A phenylalanine on a surface helix, with a methionine beside it and acidic residues a turn away, was the landmark of this site on a 2Fe-2S iron-sulfur cluster-binding protein from Colwelliaceae. A helical minibinder of 92 residues was designed against it. All structures and effects described here were predicted by a model, and none was checked by experiment.

Target sequence: MGQVTFIETCGTVHEVEIAKGSTLLDAAIQNSIPGMPGACGGDAVCATCHCTVEDEWLNKLPEMSEDEFFMLQSMDDHQPNSRLGCQIRMKDDLDGMIVIVQDN

Starting binder: SREEIIKKEMRKIFLALEDIYMFLKEKIEEKKKGKAEMSEKEKREVRRRQEKALSILKMFKEMAEEERLKRFIERRIEKTKELYEELMRALQ

Binder helix 3 initially laid Arg68, Leu69 and Phe72 against that landmark, target Phe70, while its Arg71, Arg75 and Arg76 formed salt bridges to the target's acidic pair, Glu66 and Asp67. Binder helix 1 stretched from target Gln73 and Asp76 to the loop around Ala39. Each mutant was made from, and compared with, the best design so far, called the parent.

## Mutant 1: K7L+K8R+Y21L

With K7L+K8R+Y21L, all in helix 1, the modelled interface improved. Binder Leu7 gave up the lysine's hydrogen bond to target Gln73 but still packed against Phe70 and Gln73, and added Ser74. Binder Arg8 only grazed target Asp76, with which the lysine had formed a salt bridge, and Leu21 brushed target Ala39. Leucine plausibly suited the aromatic surface of Phe70, though no single substitution could be credited. This mutant became the parent.

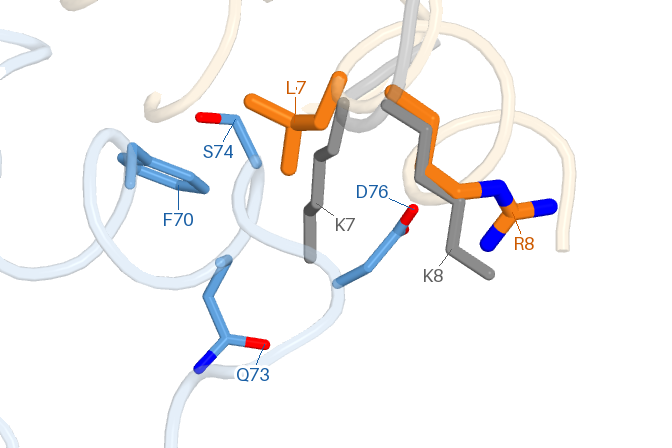
K7L and K8R near target Phe70, Gln73, Ser74 and Asp76, with old side chains in gray, new ones in orange and target residues in blue. Here and below, any dashes link polar atoms that lie close in one sampled model; the discussion ignores those that don't recur across predictions.

## Mutant 2: L7V

L7V came out far behind in the prediction. Binder Leu7 had rested on target Phe70, Gln73 and Ser74, and with valine the binder could not be placed reliably. Valine is shorter and less comfortable in a helix, and either property may have mattered.

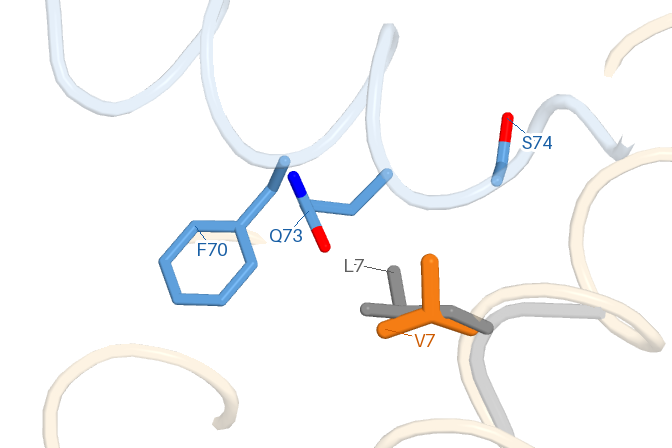
L7V beside target Phe70, Gln73 and Ser74.

## Mutant 3: R11D

The modelled interface deteriorated sharply with R11D. In helix 1, Arg11 had hydrogen-bonded to the backbone of target Ala47 and lain against Ser74 and Met75. The mutant gave no trustworthy complex, perhaps because a carboxylate was unwelcome so close to an already acidic target.

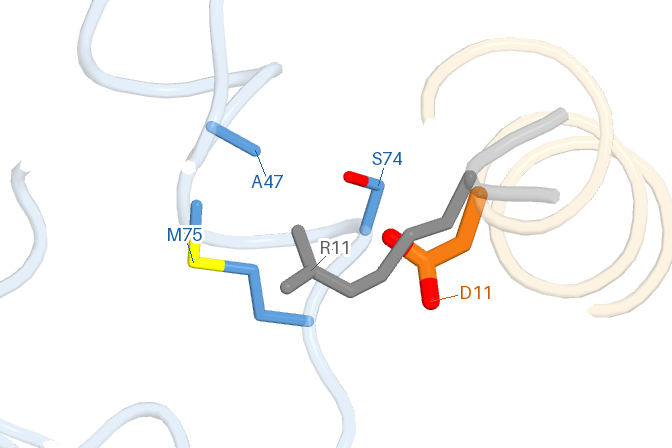
R11D with target Ala47, Ser74 and Met75.

## Mutant 4: R76P

R76P fell far behind in the prediction. In the parent, binder Arg76 donated a hydrogen bond to the backbone of target Val45 and touched Met71. Proline lacks the backbone hydrogen that a helix relies on, so a distorted helix 3 could explain why no clear binding mode emerged.

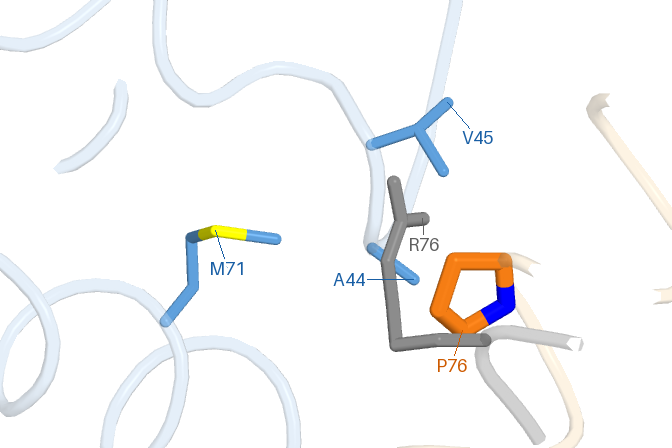
R76P near target Ala44, Val45 and Met71.

## Mutant 5: R8H+K25I+R71K

R8H+K25I+R71K finished about level in the prediction and was not kept. Binder His8 gained a hydrogen bond to target Asp76 and packed against Ser74. Binder Ile25 replaced a hydrogen bond to the backbone of target Ala39 with nonpolar contact, and Lys71 dropped the arginine's salt bridge to target Glu66. The gains and losses may have cancelled, or each may have been minor.

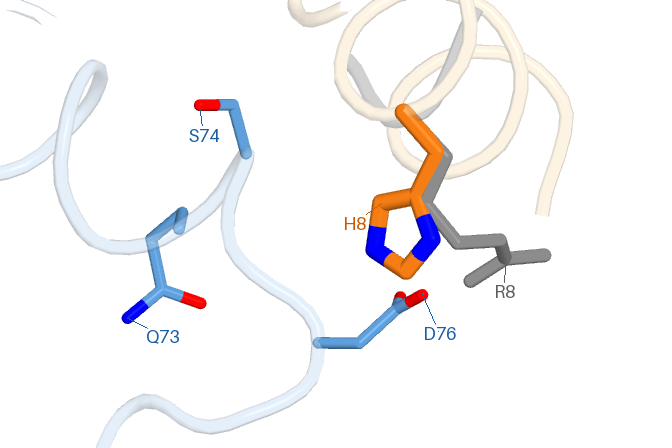
R8H beside target Gln73, Ser74 and Asp76.

## Mutant 6: R11S+L69Y+F72L

Under R11S+L69Y+F72L the modelled interface deteriorated badly, leaving the binder's position uncertain. Besides removing Arg11, this mutant altered two helix 3 residues that had covered target Phe70: Leu69, and Phe72, which also met target Asp67 and Met71. Disturbing that hydrophobic cluster was a plausible cause, but the three effects could not be separated.

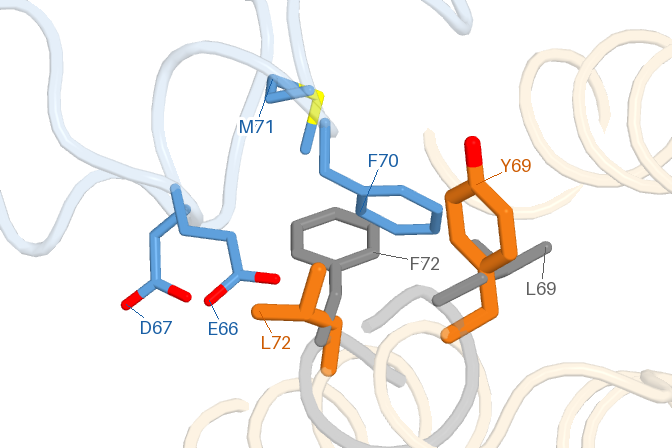
F72L and L69Y with target Glu66, Asp67, Phe70 and Met71.

## Mutant 7: R11G

R11G came out ahead in the prediction and was carried forward. Glycine kept only a glancing contact with target Ser74, but binder Phe14 now packed against that serine, and binder Glu18 gained packing and a backbone hydrogen bond with target Thr48. The salt bridge from binder Arg71 to target Glu66 disappeared. Removing a bulky side chain may have let helix 1 settle against the target. Since the arginine was dispensable, R11D had probably suffered from what aspartate introduced.

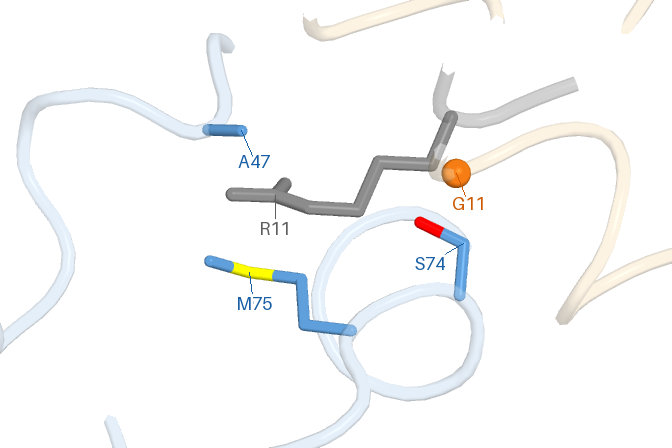
R11G near target Ala47, Ser74 and Met75.

## Mutant 8: F72A+R76Q+K79P

The prediction put F72A+R76Q+K79P far behind, with no dependable placement of the binder. Alanine removed the ring that had covered target Phe70 and Met71, and glutamine replaced an arginine bonded to target Val45 and Asp67. Proline entered helix 3 where Lys79 had touched target Asp43 and Ala44. The missing ring and the proline were the likelier culprits on chemical grounds.

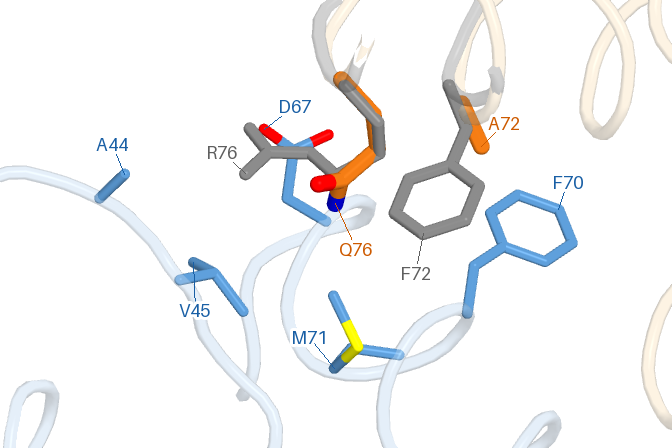
R76Q and F72A, laid onto the parent's pose, with target Ala44, Val45, Asp67, Phe70 and Met71.

## Mutant 9: R8K+M22Y+R76Q

R8K+M22Y+R76Q improved the modelled interface and became the parent. Binder Lys8 remained peripheral, and Tyr22 lay on target Pro37 and Ala39 as methionine had. Binder Gln76 exchanged the arginine's bonds to target Val45 and Asp67 for a hydrogen bond to the backbone of Ala44.

Elsewhere, binder Leu21 reached target Cys40, Lys25 packed against target Ala39 and Arg71 regained target Glu66, while binder Leu7 and Glu18 lost some packing. A better fit along the target loop may have been responsible, although no substitution was isolated.

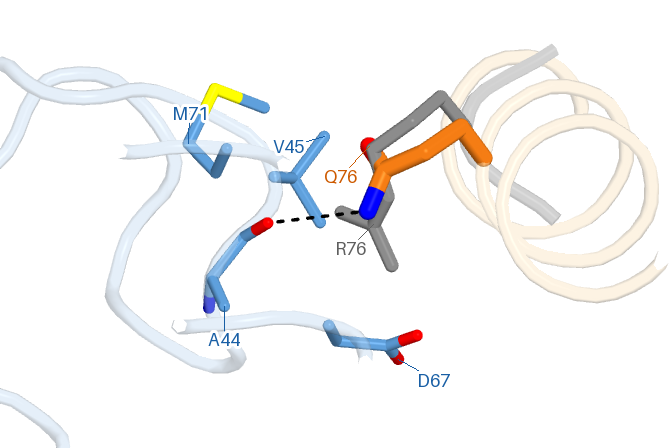
R76Q beside target Ala44, Val45, Asp67 and Met71.

## Mutant 10: S1N+R49D+L83N

S1N+R49D+L83N came out behind in the prediction. Binder positions 1, at the chain's start, and 49, in helix 2, had no lasting contact with the target before or after. In helix 3, Leu83 had packed against target Cys40, whereas asparagine only skimmed Cys40 and Val45. Losing this nonpolar contact may have outweighed new hydrogen bonds from binder Glu18 and Lys25 to the target backbone.

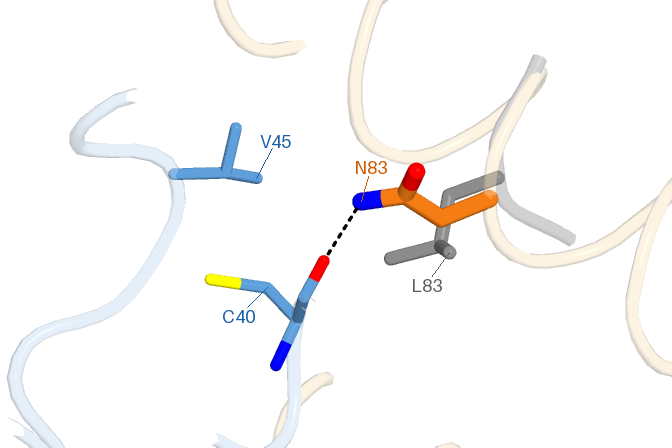
L83N with target Cys40 and Val45.

## Mutant 11: L7V+L21Y+R71V

With L7V+L21Y+R71V, the modelled interface deteriorated greatly. Binder Val7 still met target Phe70 and Ser74, and Tyr21 still met target Ala39 and Cys40. Target Glu66, however, lost its salt bridges to both binder position 71 and Arg75. That loss may have contributed, although L7V had already been very costly alone.

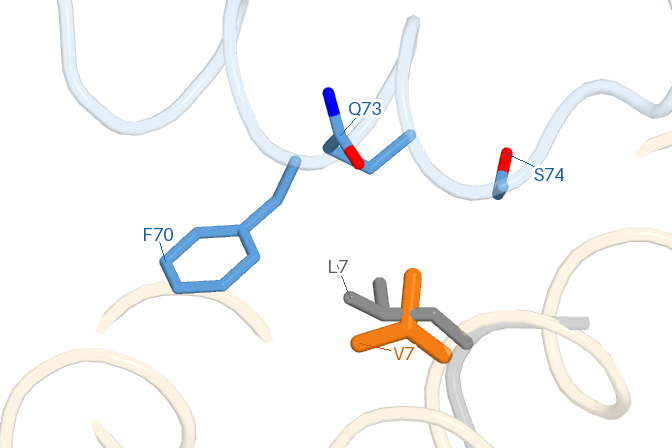
L7V near target Phe70, Gln73 and Ser74.

## Mutant 12: L7F+R75K+K79I

L7F+R75K+K79I ended far behind in the prediction. Binder Phe7 kept the leucine's contacts and added target Gln73. Binder Lys75 held target Asp67 but not Glu66, where arginine had bridged both. Binder Ile79 merely packed against target Ala44, forfeiting the lysine's salt bridges to Asp43 and Asp67 and its hydrogen bond to the Asp43 backbone. Poorer pairing with these target acids seemed the likeliest explanation.

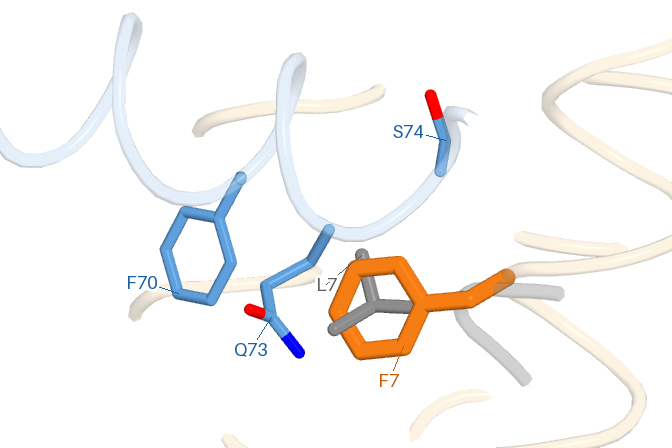
L7F beside target Phe70, Gln73 and Ser74.

## Mutant 13: L21E+L69I+R71I

A large deterioration of the modelled interface followed L21E+L69I+R71I. Binder Ile69 stayed on target Phe70, but Glu21 hardly reached target Ala39 and left Cys40, a small nonpolar patch probably ill suited to a charge. As in mutant 11, target Glu66 also lost its salt bridges to binder positions 71 and 75, offering a second possible cause.

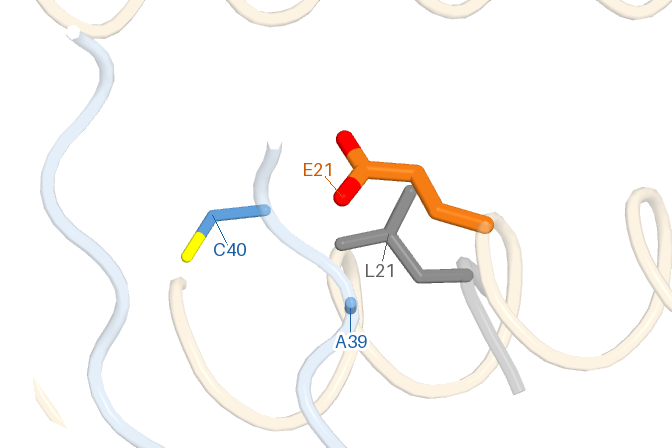
L21E with target Ala39 and Cys40.

## Mutant 14: E82R

E82R left the prediction essentially unchanged, and the parent stayed. Neither side chain at this helix 3 position engaged the target steadily, which probably explained why even a charge reversal was tolerated.

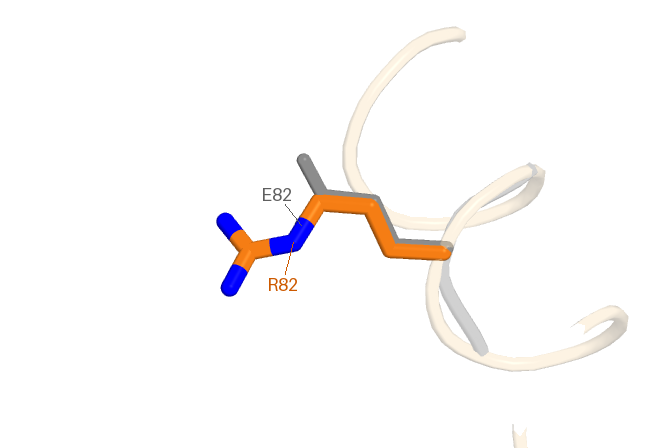
E82R on the binder, with no target residue near enough to draw.

## Mutant 15: F14Q+R75M+L83A

F14Q+R75M+L83A came out far behind in the prediction and yielded no convincing complex. In the parent, Phe14 had nestled against target Met71, Ser74 and Met75, Arg75 had paired with target Glu66 and Asp67, and Leu83 had covered target Cys40. Hydrophobic packing and charge pairing were removed together, so the blame could not be divided.

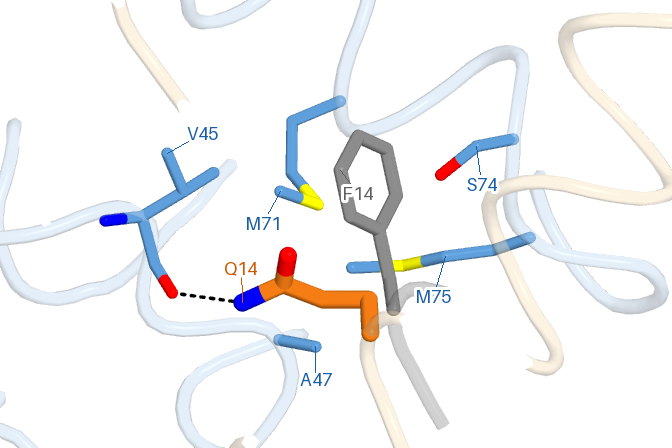
F14Q among target Val45, Ala47, Met71, Ser74 and Met75.

## Mutant 16: K32E

The modelled interface held about steady with K32E, which was not retained. Position 32 in helix 1 made no persistent target contact in either form. Binder Lys25 lost its hydrogen bond to the backbone of target Ala39, suggesting, as mutant 5 had, that this bond counted for little.

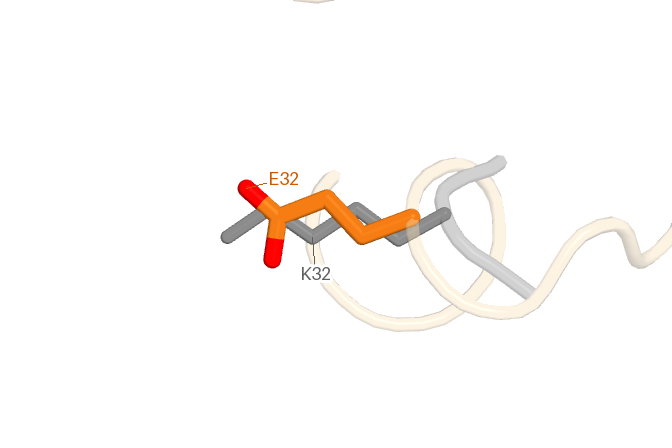
K32E on the binder, with no target residue within drawing range.

## Mutant 17: L21H+E37K+T80H

L21H+E37K+T80H dropped far behind in the prediction. Binder His80, in helix 3, gained packing and a backbone hydrogen bond with target Val45, while Lys37, in a binder loop, did not engage the target. Binder His21 lost target Cys40 and only brushed Ala39. The resemblance to mutant 13 pointed to a preference for leucine over polar residues here, though position 21 was never changed alone.

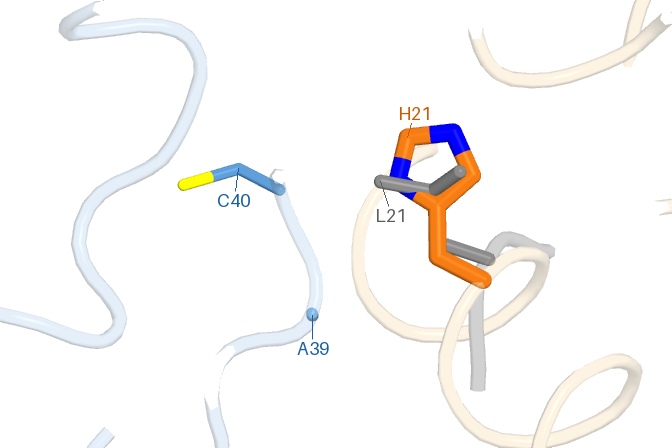
L21H near target Ala39 and Cys40.

## Mutant 18: E18D+R71Q+F72V

The modelled interface deteriorated severely with E18D+R71Q+F72V, and the binder found no well-defined position. The substitutions shortened the side chain resting on target Thr48, removed a charge paired with target Glu66, and took the aromatic ring away from target Phe70 and Met71. Every mutant lacking binder Phe72 had now fared very poorly, although each carried other substitutions too.

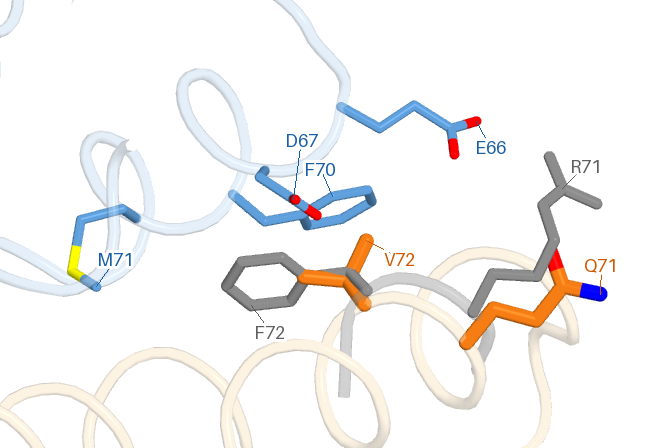
F72V and R71Q with target Glu66, Asp67, Phe70 and Met71.

## The resulting design

The best design was mutant 9, which came out far ahead of the start in the prediction and had a confidently modelled interface. It carried K7L+R11G+Y21L+M22Y+R76Q, position 8 having returned to lysine.

Final binder: SREEIILKEMGKIFLALEDILYFLKEKIEEKKKGKAEMSEKEKREVRRRQEKALSILKMFKEMAEEERLKRFIERQIEKTKELYEELMRALQ

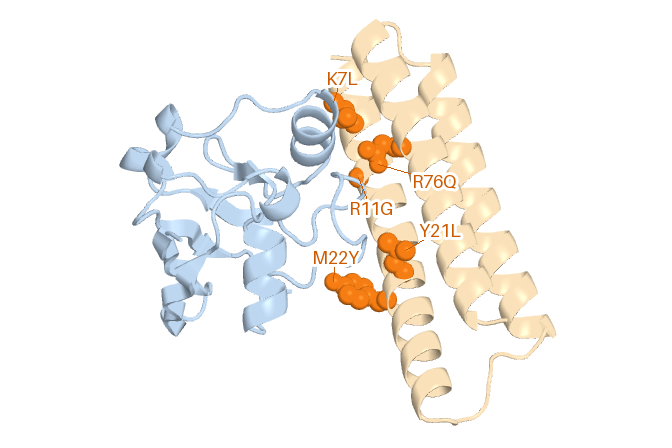
The whole final complex, with the target in pale blue, the binder in pale orange and side chains that differ from the start as orange spheres.

The predictions favored a hydrophobic centre over target Phe70 and Met71, built from binder Leu7, Phe14, Leu69 and Phe72. Next to it they preferred glycine to arginine at binder position 11, the only gain traced to a single substitution. Along the target loop from Pro37 to Cys40, they favored nonpolar or aromatic side chains, namely binder Leu21, Tyr22 and Leu83, with Gln76 bonding to the backbone of target Ala44. The target acids Asp43, Glu66 and Asp67 were best matched by long, positive side chains, especially binder Arg75 and Lys79, while the salt bridge from Arg71 appeared more expendable. Most of these preferences were inferred from combined substitutions.

The clearest things to avoid in the binder were valine at position 7, aspartate at 11 and proline within helix 3. With less certainty, the predictions also disfavored polar residues at 14, 21 or 83, a smaller side chain at 72, and any loss of the salt bridges from 75 and 79.